Biochemist: This site on ribosomal protein S8 from Alveolata mixes greasy side chains, exposed backbone and acidic groups. How does an antibody cover the first while finding polar partners for the rest?

The target: MQHACEMVVALLRTKALEQRTVYTPLSVQILDLLTREGYIRGFRVEGIKIRILLKQYQGAPVIRNVRVVSKPSRDIWLLPHELKHRTRFNTGLWIMQTPVGVISHRDCIEMGVGGKVLFAVNNGYQHWC

The starting Fv: VH: EVQLVESGGGLVQPGGSLRLSCAASGLTISDKLMRWVRQAPGKGLEWVSLIVSRGRTFYADSVKGRFIISRHNSKNILYLQMNSLRAEDTAVYFCARLDEHFSMDVWGQGTAVTVSA VL: DIQLTQSPSFLSASVGDRVTITCRASQGNKHFFAWYQQKPGRAPKLLIYAADRLHSGVPSRFSGSGSGTVFTLTISSLQPEDFATYYCQQASLGTVTFGQGTKLEIK

The two are predicted to dock like this:
């Protein structure tokens, strides 16, 4: 969890087109979701490291804001109806850890599964509401 | 009253195929998480397959590539197509509905499958 | 892989006894942890979900608890209809696991 927080927060700081991080199973699942959602171009596992291909829009990183939601001392677990209510105006991405994998809040609502809210990300260009 | 009724079990030779059915009443299976669970004679419970809302499917490693979970929404029937059957697939097969906590709150009574030469 | 180990595997008790069954998880997740009761020749029935919540229609003598990696099912005053096999179950990321079962018999 702490490595995943450091990895995601580090994506905010770089103007580079690539970044490296240490491999963990959770990190791969988060990066796969970010790729599918269009926040990064992709990633490649290289031994014990991951090479992340970053994405920019109009000269700025696509990932503009990250909020760590669940902490080691306090987890935030939401059912699908709670997610639907809390994200009804959200144009960004809530990253959810569930029994069926790391998936978006939208997938949780559609599939009818609950889970742990890890992160909320957006591109800062759109409203959070 | 919510009910699940399995059918289609029987005796089959190794390498053969069977299709199990789970007919639902009192619930609409297209909106639900549905699971197949099996129990070998004298043994514990083992999960087999899961289908979630919108039709994504998941399988236990022991059956991946051989079994296919599906459903027919208008008939309200869940299926388990079992191919390339082996002796270790011999079990009673249950279908179950999952709630939002991934707990199986409705179970069918099971259908027996025996794989024997 | 998440592993669930139930203890004891076999328990003999008298009507009226208080019994406790323990399930130890290699990684715990109380939000997706459940207990089931199964009688011979019958389908399992859900007793407890989310580690400590009683399923509708289950007698109040059943209770569940758990923190971290250790979860318990308690029957406060055993009744004749409670003699069955009990299973714990946990759904985790990418896997679902059952305990091996605890057979509870009349002494």
């Amino acid at each position: 969890m702490q490595h995943a927080c450091e990895m995601v927060v580090a994506l905010l700081r770089t103007k580079a087109l690539e970044q490296r991080t240490v491999y963990t199973p959770l990190s791969v699942q988060i990066l796969d979701l970010l790729t599918r959602e269009g926040y990064i171009r992709g990633f490649r596992v290289e031994g014990i490291k991951i090479r992340i291909l970053l994405k920019q829009y109009q000269g700025a990183p696509v990932i503009r804001n990250v909020r760590v939601v669940s902490k080691p001392s306090r987890d935030i677990w939401l059912l699908p109806h709670e997610l639907k209510h809390r994200t009804r105006f959200n144009t960004g991405l809530w990253i959810m850890q569930t029994p069926v994998g790391v998936i978006s809040h939208r997938d949780c609502i559609e599939m009818g599964v609950g889970g742990k809210v890890l992160f909320a990300v957006n591109n800062g260009y759109q409203h959070w509401c | 009253e919510v009910q699940l009724v399995e059918s289609g079990g029987g005796l089959v030779q190794p390498g053969g195929s069977l299709r199990l059915s789970c007919a639902a009443s009192g619930l609409t299976i297209s909106d639900k998480l549905m699971r197949w669970v099996r129990q070998a004679p004298g043994k514990g419970l083992e999960w087999v397959s899961l289908i979630v809302s919108r039709g994504r499917t998941f399988y236990a490693d022991s059956v991946k590539g051989r079994f296919i979970i599906s459903r027919h929404n208008s008939k309200n029937i869940l299926y388990l197509q079992m191919n390339s059957l082996r002796a270790e697939d011999t079990a009673v097969y249950f279908c179950a509905r999952l709630d939002e906590h991934f707990s199986m709150d409705v179970w069918g009574q099971g259908t027996a499958v025996t794989v024997s030469a | 892989d998440i592993q669930l180990t139930q203890s004891p595997s076999f328990l003999s008790a008298s009507v009226g006894d208080r019994v406790t069954i323990t399930c130890r998880a290699s990684q715990g997740n109380k939000h997706f942890f459940a207990w089931y009761q199964q009688k011979p020749g019958r389908a399992p029935k859900l007793l407890i979900y989310a580690a400590d919540r009683l399923h509708s229609g289950v007698p109040s003598r059943f209770s569940g608890s758990g923190s971290g990696t250790v979860f318990t099912l308690t029957i406060s005053s055993l009744q004749p209809e409670d003699f069955a096999t009990y299973y714990c179950q946990q759904a985790s990321l990418g896997t679902v696991t059952f305990g091996q079962g605890t057979k509870l018999e009349i002494k």

Structural biologist: Nothing here is measured in a lab; both structures and outcomes are computed. Numbering is sequential along each chain, with HC marking the heavy chain, LC the light, and unprefixed residues belonging to the target. Initially, the HC loops cover Leu79, Val100, Met111 and Val113, while the LC loops meet Trp77 and Pro99.

Biochemist: Is the candidate with HC L33Y and LC G94L predicted to improve on the start?

Structural biologist: No, it is a large step backward. HC Leu33 rested against Met111 and Val113, and LC Gly94 made a backbone hydrogen bond with Pro99. The mutant has no reliable placement on the target. Crowding is plausible, but I can't say which mutation is responsible.

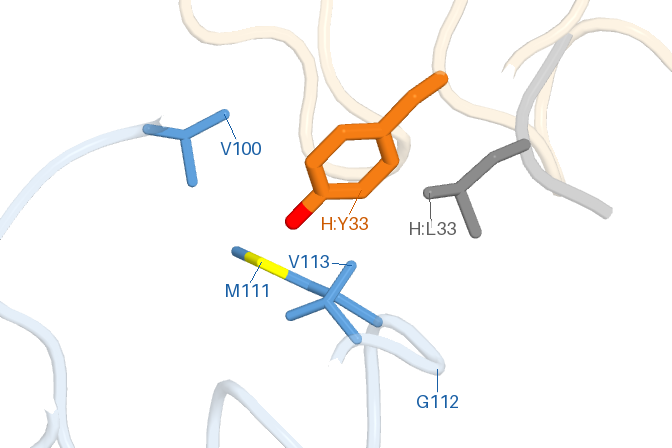
HC L33Y near Val100, Met111 and Val113, with the old side chain gray, the new one orange and target residues blue. Throughout, dashed lines are the polar contacts of just the one model drawn; some don't hold up in repeat predictions, and the text doesn't count them.

Biochemist: Do HC E100R and LC A91V together weaken or strengthen predicted binding?

Structural biologist: They weaken it. HC Glu100 touched Leu79 and Pro80, whereas arginine keeps only Leu79. LC Val91 meets Pro99 just as alanine did, so its extra bulk finds no new partner. Either could be the cost.

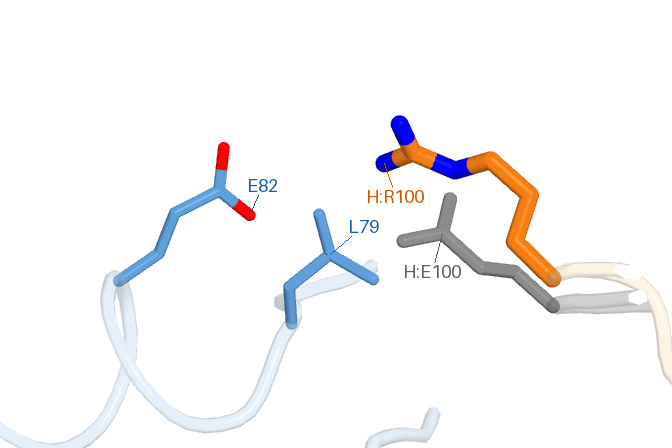
HC E100R near Leu79 and Glu82, with the old binder laid onto the new pose.

Biochemist: Would HC E100V alone bind less well than the running best?

Structural biologist: Yes, less well in the model. Valine keeps Pro80, reaches Gly112 and makes a backbone hydrogen bond with Gly114, but gives up Leu79. The new contacts apparently don't compensate for replacing the long, charged glutamate.

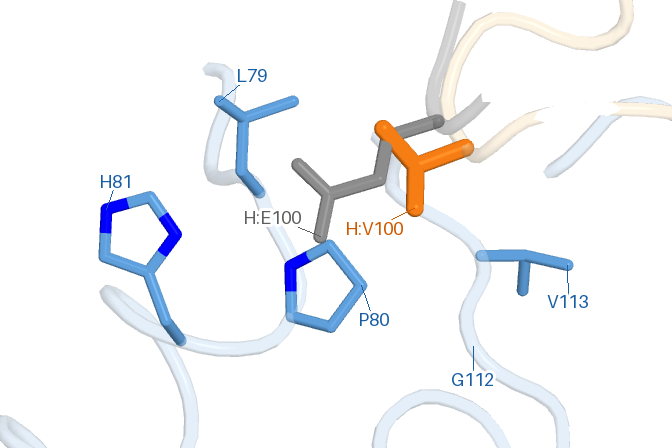
HC E100V beside Leu79, Pro80 and Gly112.

Biochemist: With HC S53A, F58Y and E100S, would you call the result a stronger or weaker binder?

Structural biologist: Neither; it is predicted to be comparable, so the start remains the running best. HC Ala53 settles onto Met111, which serine only grazed. HC Tyr58 keeps phenylalanine's packing on Val100 and adds a hydrogen bond to its backbone. HC Ser100 trades Leu79 for Val113 and a backbone bond with Gly114. Gains and losses may cancel.

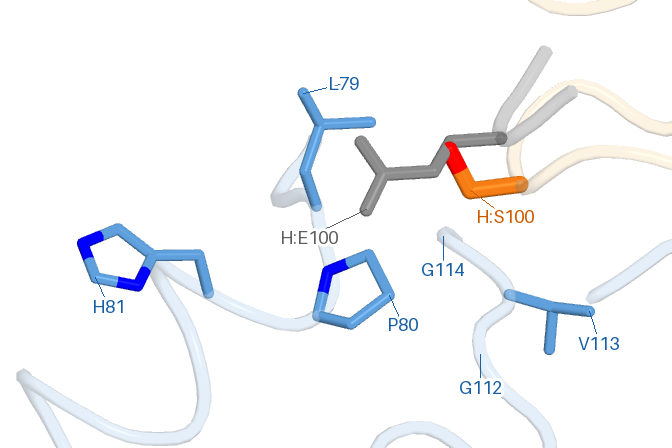
HC E100S among Leu79, Pro80, Val113 and Gly114.

Biochemist: Would you expect LC S92N to help the binder engage the target?

Structural biologist: Yes, it should help, and it becomes the running best. Serine hardly reached Pro99, while the longer asparagine hydrogen-bonds to Gln97. Across the interface, HC Ser53 gains a backbone bond with Met111 and HC Arg56 a salt bridge with Asp107. The benefit may therefore include better seating of the whole Fv.

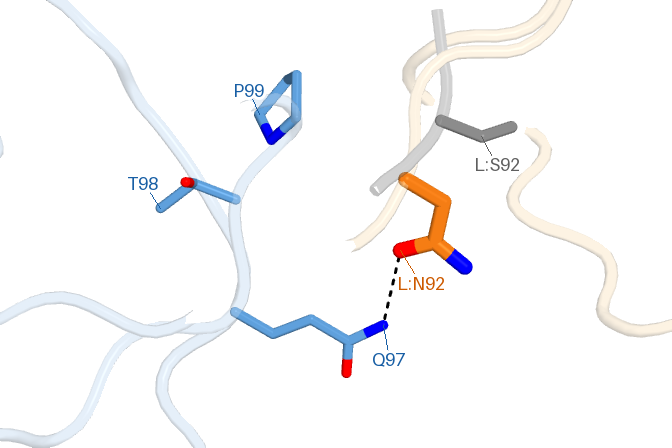
LC S92N beside Gln97, Thr98 and Pro99.

Biochemist: If HC L33F, HC H101W and LC N92G went in, would the complex be more or less stable?

Structural biologist: Much less stable, by prediction. HC Leu33, now lying against Gly112, gives way to a ring touching Val100, Met111 and Val113. HC Trp101 covers Trp77, Leu79 and Gly114, where histidine had no lasting contact. But LC Gly92 drops the Gln97 bond, and HC Ser53 loses Met111. This candidate alone can't apportion the blame.

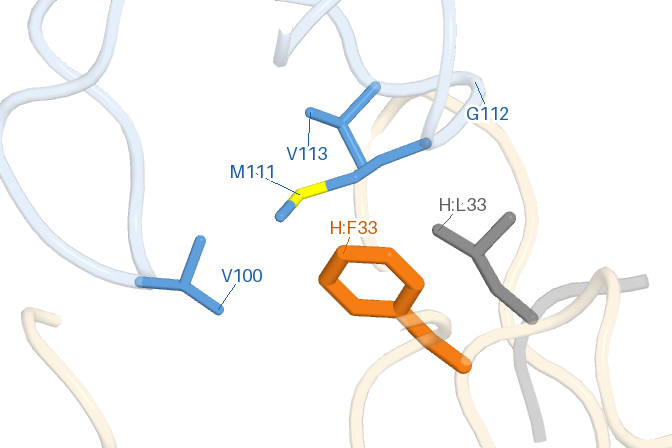
HC L33F among Val100, Met111, Gly112 and Val113.

Biochemist: Are HC R56L, LC A91I and LC T95S together a predicted improvement on the running best?

Structural biologist: No, a step backward. HC Leu56 still touches Met111 but cannot replace arginine's salt bridge with Asp107. LC Ile91 remains on Pro99, and LC Ser95 loses threonine's faint touch there. The missing charge is a reasonable suspect, though it isn't isolated.

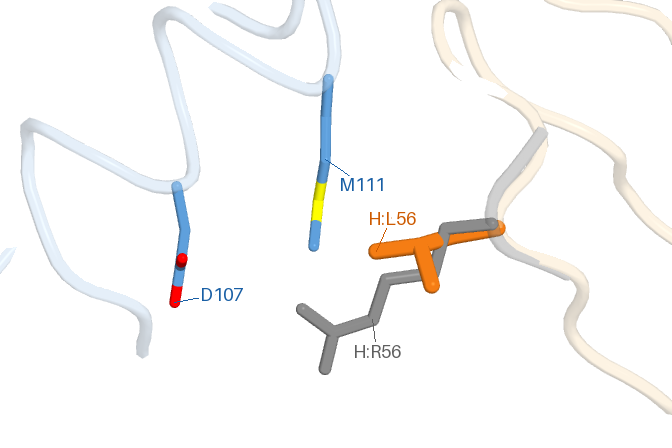
HC R56L near Asp107 and Met111.

Biochemist: Does HC L33F by itself weaken or strengthen binding?

Structural biologist: It sharply weakens predicted binding. The ring again trades Gly112 for Val100, Met111 and Val113, while HC Ser53 loses its backbone bond with Met111 and HC Arg56 its salt bridge. I infer that an aromatic ring here displaces the neighboring loop, which would also fit the tyrosine result.

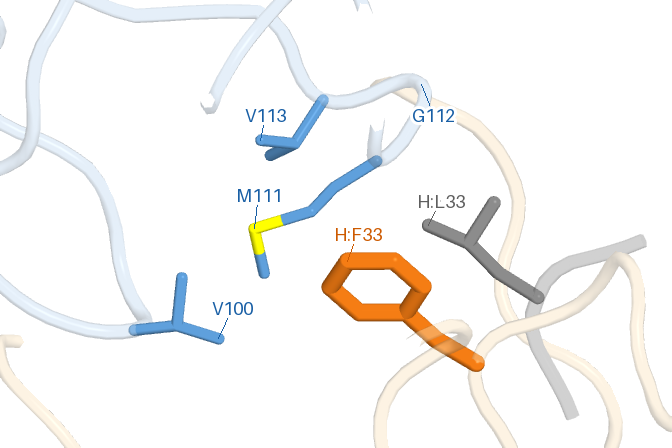
HC L33F with Val100, Met111, Gly112 and Val113.

Biochemist: Would a candidate with HC R56S, LC F32S and LC L93M bind less well than the running best?

Structural biologist: Yes, far less well in the prediction, and the pose moves. HC Ser56 reaches neither Asp107 nor Met111. LC Ser32 abandons phenylalanine's packing on Trp77, Pro99 and Gly115. LC Leu93 lay against Leu26 and Gln97, with backbone bonds to Gln29 and Thr98, whereas methionine touches only Gly101. Several supports disappear at once.

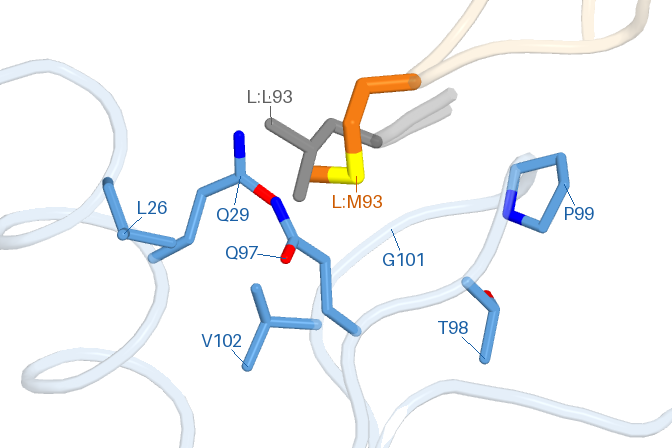
LC L93M near Leu26, Gln29, Gln97, Thr98 and Gly101.

Biochemist: Would you call LC L93V alone a stronger or weaker binder?

Structural biologist: Weaker, as modelled. The shorter, branched valine only brushes Gln29, Thr98, Pro99 and Gly101, losing leucine's packing and backbone bonds. HC Ser53 also lets go of Met111. Some new HC contacts appear, but seemingly too little to compensate.

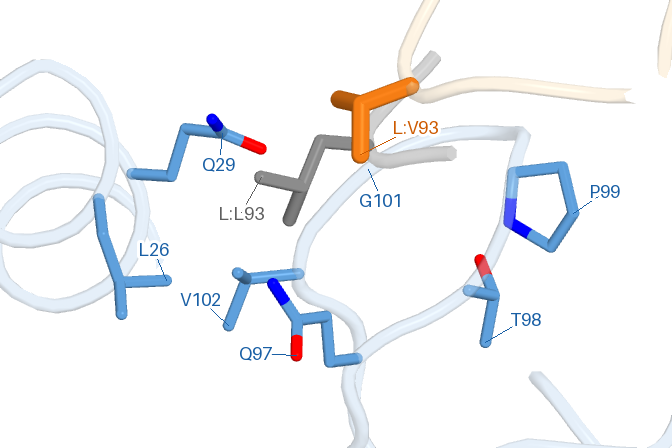
LC L93V near Gln29, Thr98, Pro99 and Gly101.

Biochemist: Would you expect HC H101W with LC N92G and L93E to help engagement?

Structural biologist: Yes, it should help, and this is the new running best. HC Trp101 spreads its broad indole over Trp77, Leu79 and Gly114, where histidine had no steady hold. LC Gly92 and Glu93 surrender their predecessors' hydrogen bonds and only skim the target. The pose shifts, bringing HC Leu33 onto Met111 and Val113, and HC Arg56 to the Val100 backbone.

The tryptophan is a tempting explanation, but it is never tried alone. Its earlier appearance with LC N92G included HC L33F, which probably masked any benefit.

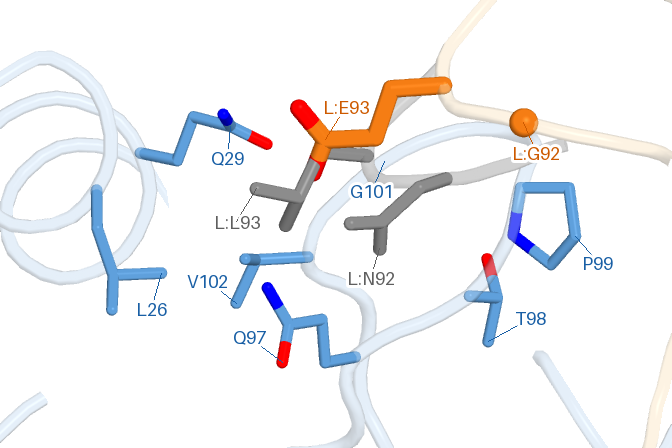
LC L93E and N92G near Gln29, Gln97, Thr98 and Pro99.

Biochemist: If HC S53N and D99H went in, would the complex be more or less stable?

Structural biologist: More stable, the model predicts, so both carry forward. HC Asn53 keeps serine's contact with Met111 and adds hydrogen bonds to Asp107 and Glu110; an amide is a good donor for carboxylates. HC Lys32 gains a bond to the Glu110 backbone, although HC Arg54 loses its salt bridge with that residue. HC His99, like the aspartate, scarcely touches Gly112 and Val113. Contacts point toward the asparagine, but removing a negative charge could matter too.

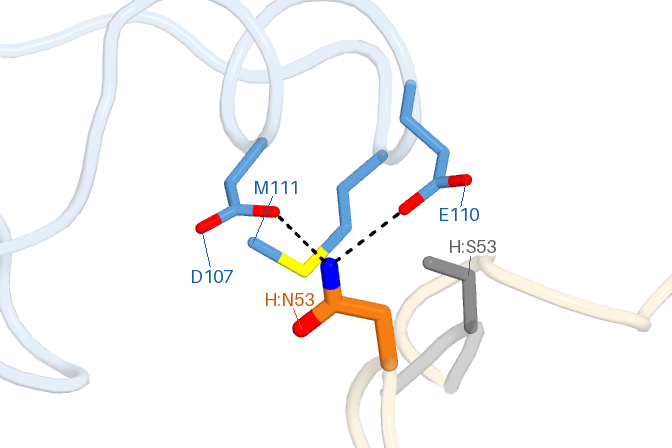
HC S53N beside Asp107, Glu110 and Met111.

Biochemist: Is HC R56Y predicted to improve on the running best?

Structural biologist: No, it is a large step backward. Arginine's hydrogen bond to the Val100 backbone goes, and tyrosine instead bonds to Glu110 and leans on Met111. HC Asp31 and Lys32 lose their contacts with Glu110. Every replacement of HC Arg56 belongs to a poorer candidate, suggesting that a long, flexible, positive donor suits this spot.

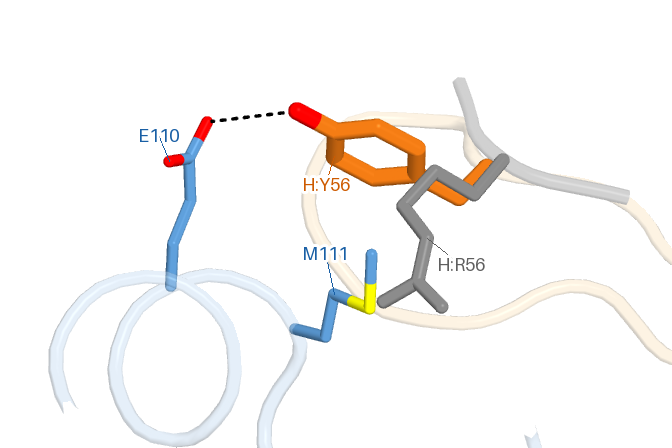
HC R56Y near Glu110 and Met111, with the old binder laid onto the new pose.

Biochemist: Do HC F58Y and F102L weaken or strengthen binding?

Structural biologist: They greatly weaken it in the prediction. HC Tyr58 bonds to the Val100 backbone but loses phenylalanine's packing there. HC Phe102 spanned Thr98, Pro99, Val100 and Val113; leucine keeps only Pro99 and Val113. Since HC F58Y appeared earlier in a neutral combination, I suspect the lost ring at HC 102, without being able to separate the two.

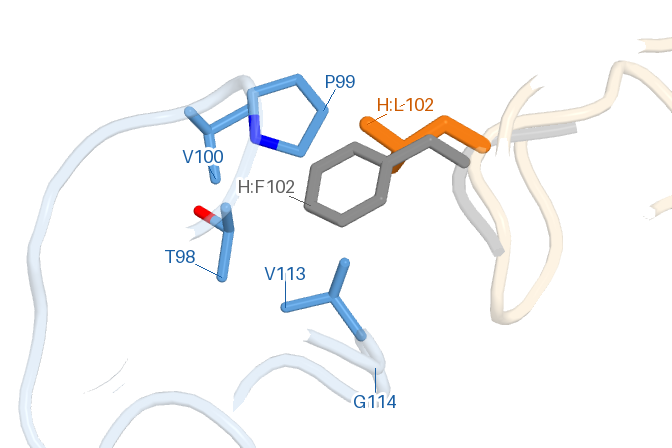
HC F102L against Thr98, Pro99, Val100 and Val113.

Biochemist: Would HC K32R, HC R54H and LC G94W bind less well than the running best?

Structural biologist: Yes, less well, as computed. HC Arg32 bonds to the backbone of Met111 instead of Glu110. HC His54 reduces the Asp107 salt bridge to a hydrogen bond. LC Trp94 keeps glycine's backbone bond with Pro99 and adds contacts with Gln29, Val100 and Gly101, but HC Arg56 and Phe58 lose Val100. The indole may be competing with them for that surface.

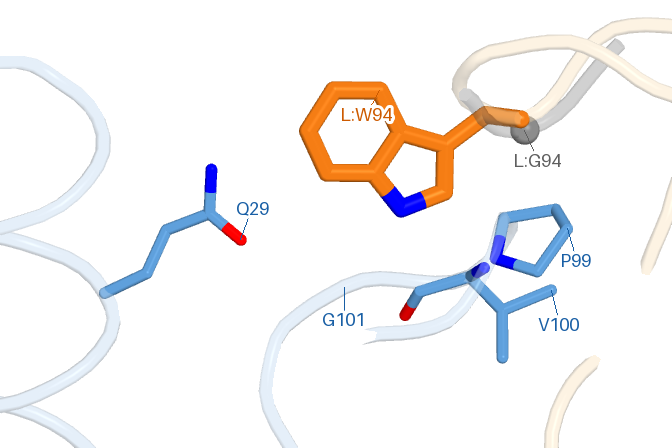
LC G94W among Gln29, Pro99, Val100 and Gly101.

Biochemist: Which design comes out best overall?

Structural biologist: The one carrying HC S53N, D99H and H101W, with LC S92G and L93E. It is predicted to bind far better than the start, with a confidently modelled interface in which LC Glu93 hydrogen-bonds to Gln29.

Its sequence: VH: EVQLVESGGGLVQPGGSLRLSCAASGLTISDKLMRWVRQAPGKGLEWVSLIVNRGRTFYADSVKGRFIISRHNSKNILYLQMNSLRAEDTAVYFCARLHEWFSMDVWGQGTAVTVSA VL: DIQLTQSPSFLSASVGDRVTITCRASQGNKHFFAWYQQKPGRAPKLLIYAADRLHSGVPSRFSGSGSGTVFTLTISSLQPEDFATYYCQQAGEGTVTFGQGTKLEIK

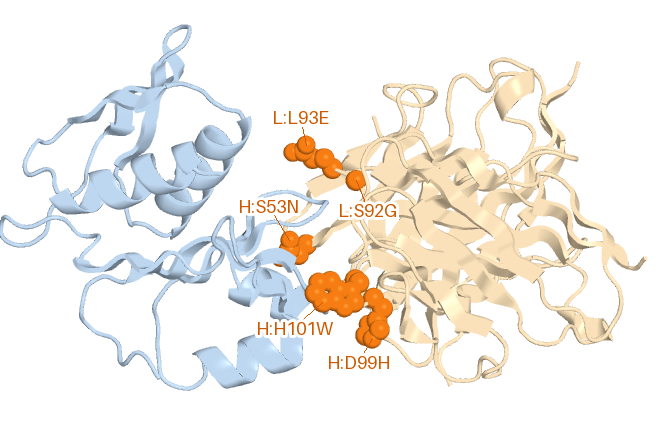
The whole final complex, with the target pale blue, the binder pale orange and side chains that differ from the start as orange spheres.

Biochemist: So what does this target want from a binder?

Structural biologist: The predictions favor aromatic cover on the nonpolar surface: HC Trp101 over Trp77 and Leu79, HC Phe102 across Pro99, Val100 and Val113, HC Phe58 on Val100, and LC Phe32 on Trp77 and Pro99. Against Met111 and Val113, they prefer leucine at HC 33.

They also favor hydrogen-bond donors: HC Asn53 and Arg54 at the acidic helix bearing Asp107 and Glu110, and HC Arg56 at the Val100 backbone. Glutamate is unbeaten at HC 100, beside Leu79, and small LC Ala91 and Gly94 sit well against Pro99. Many of these preferences rest on combined mutations.

The clearest things to avoid are an aromatic ring at HC 33 and tyrosine at HC 56. In these predictions, a side chain's new contacts are a poor bargain when its neighbors lose too much in return.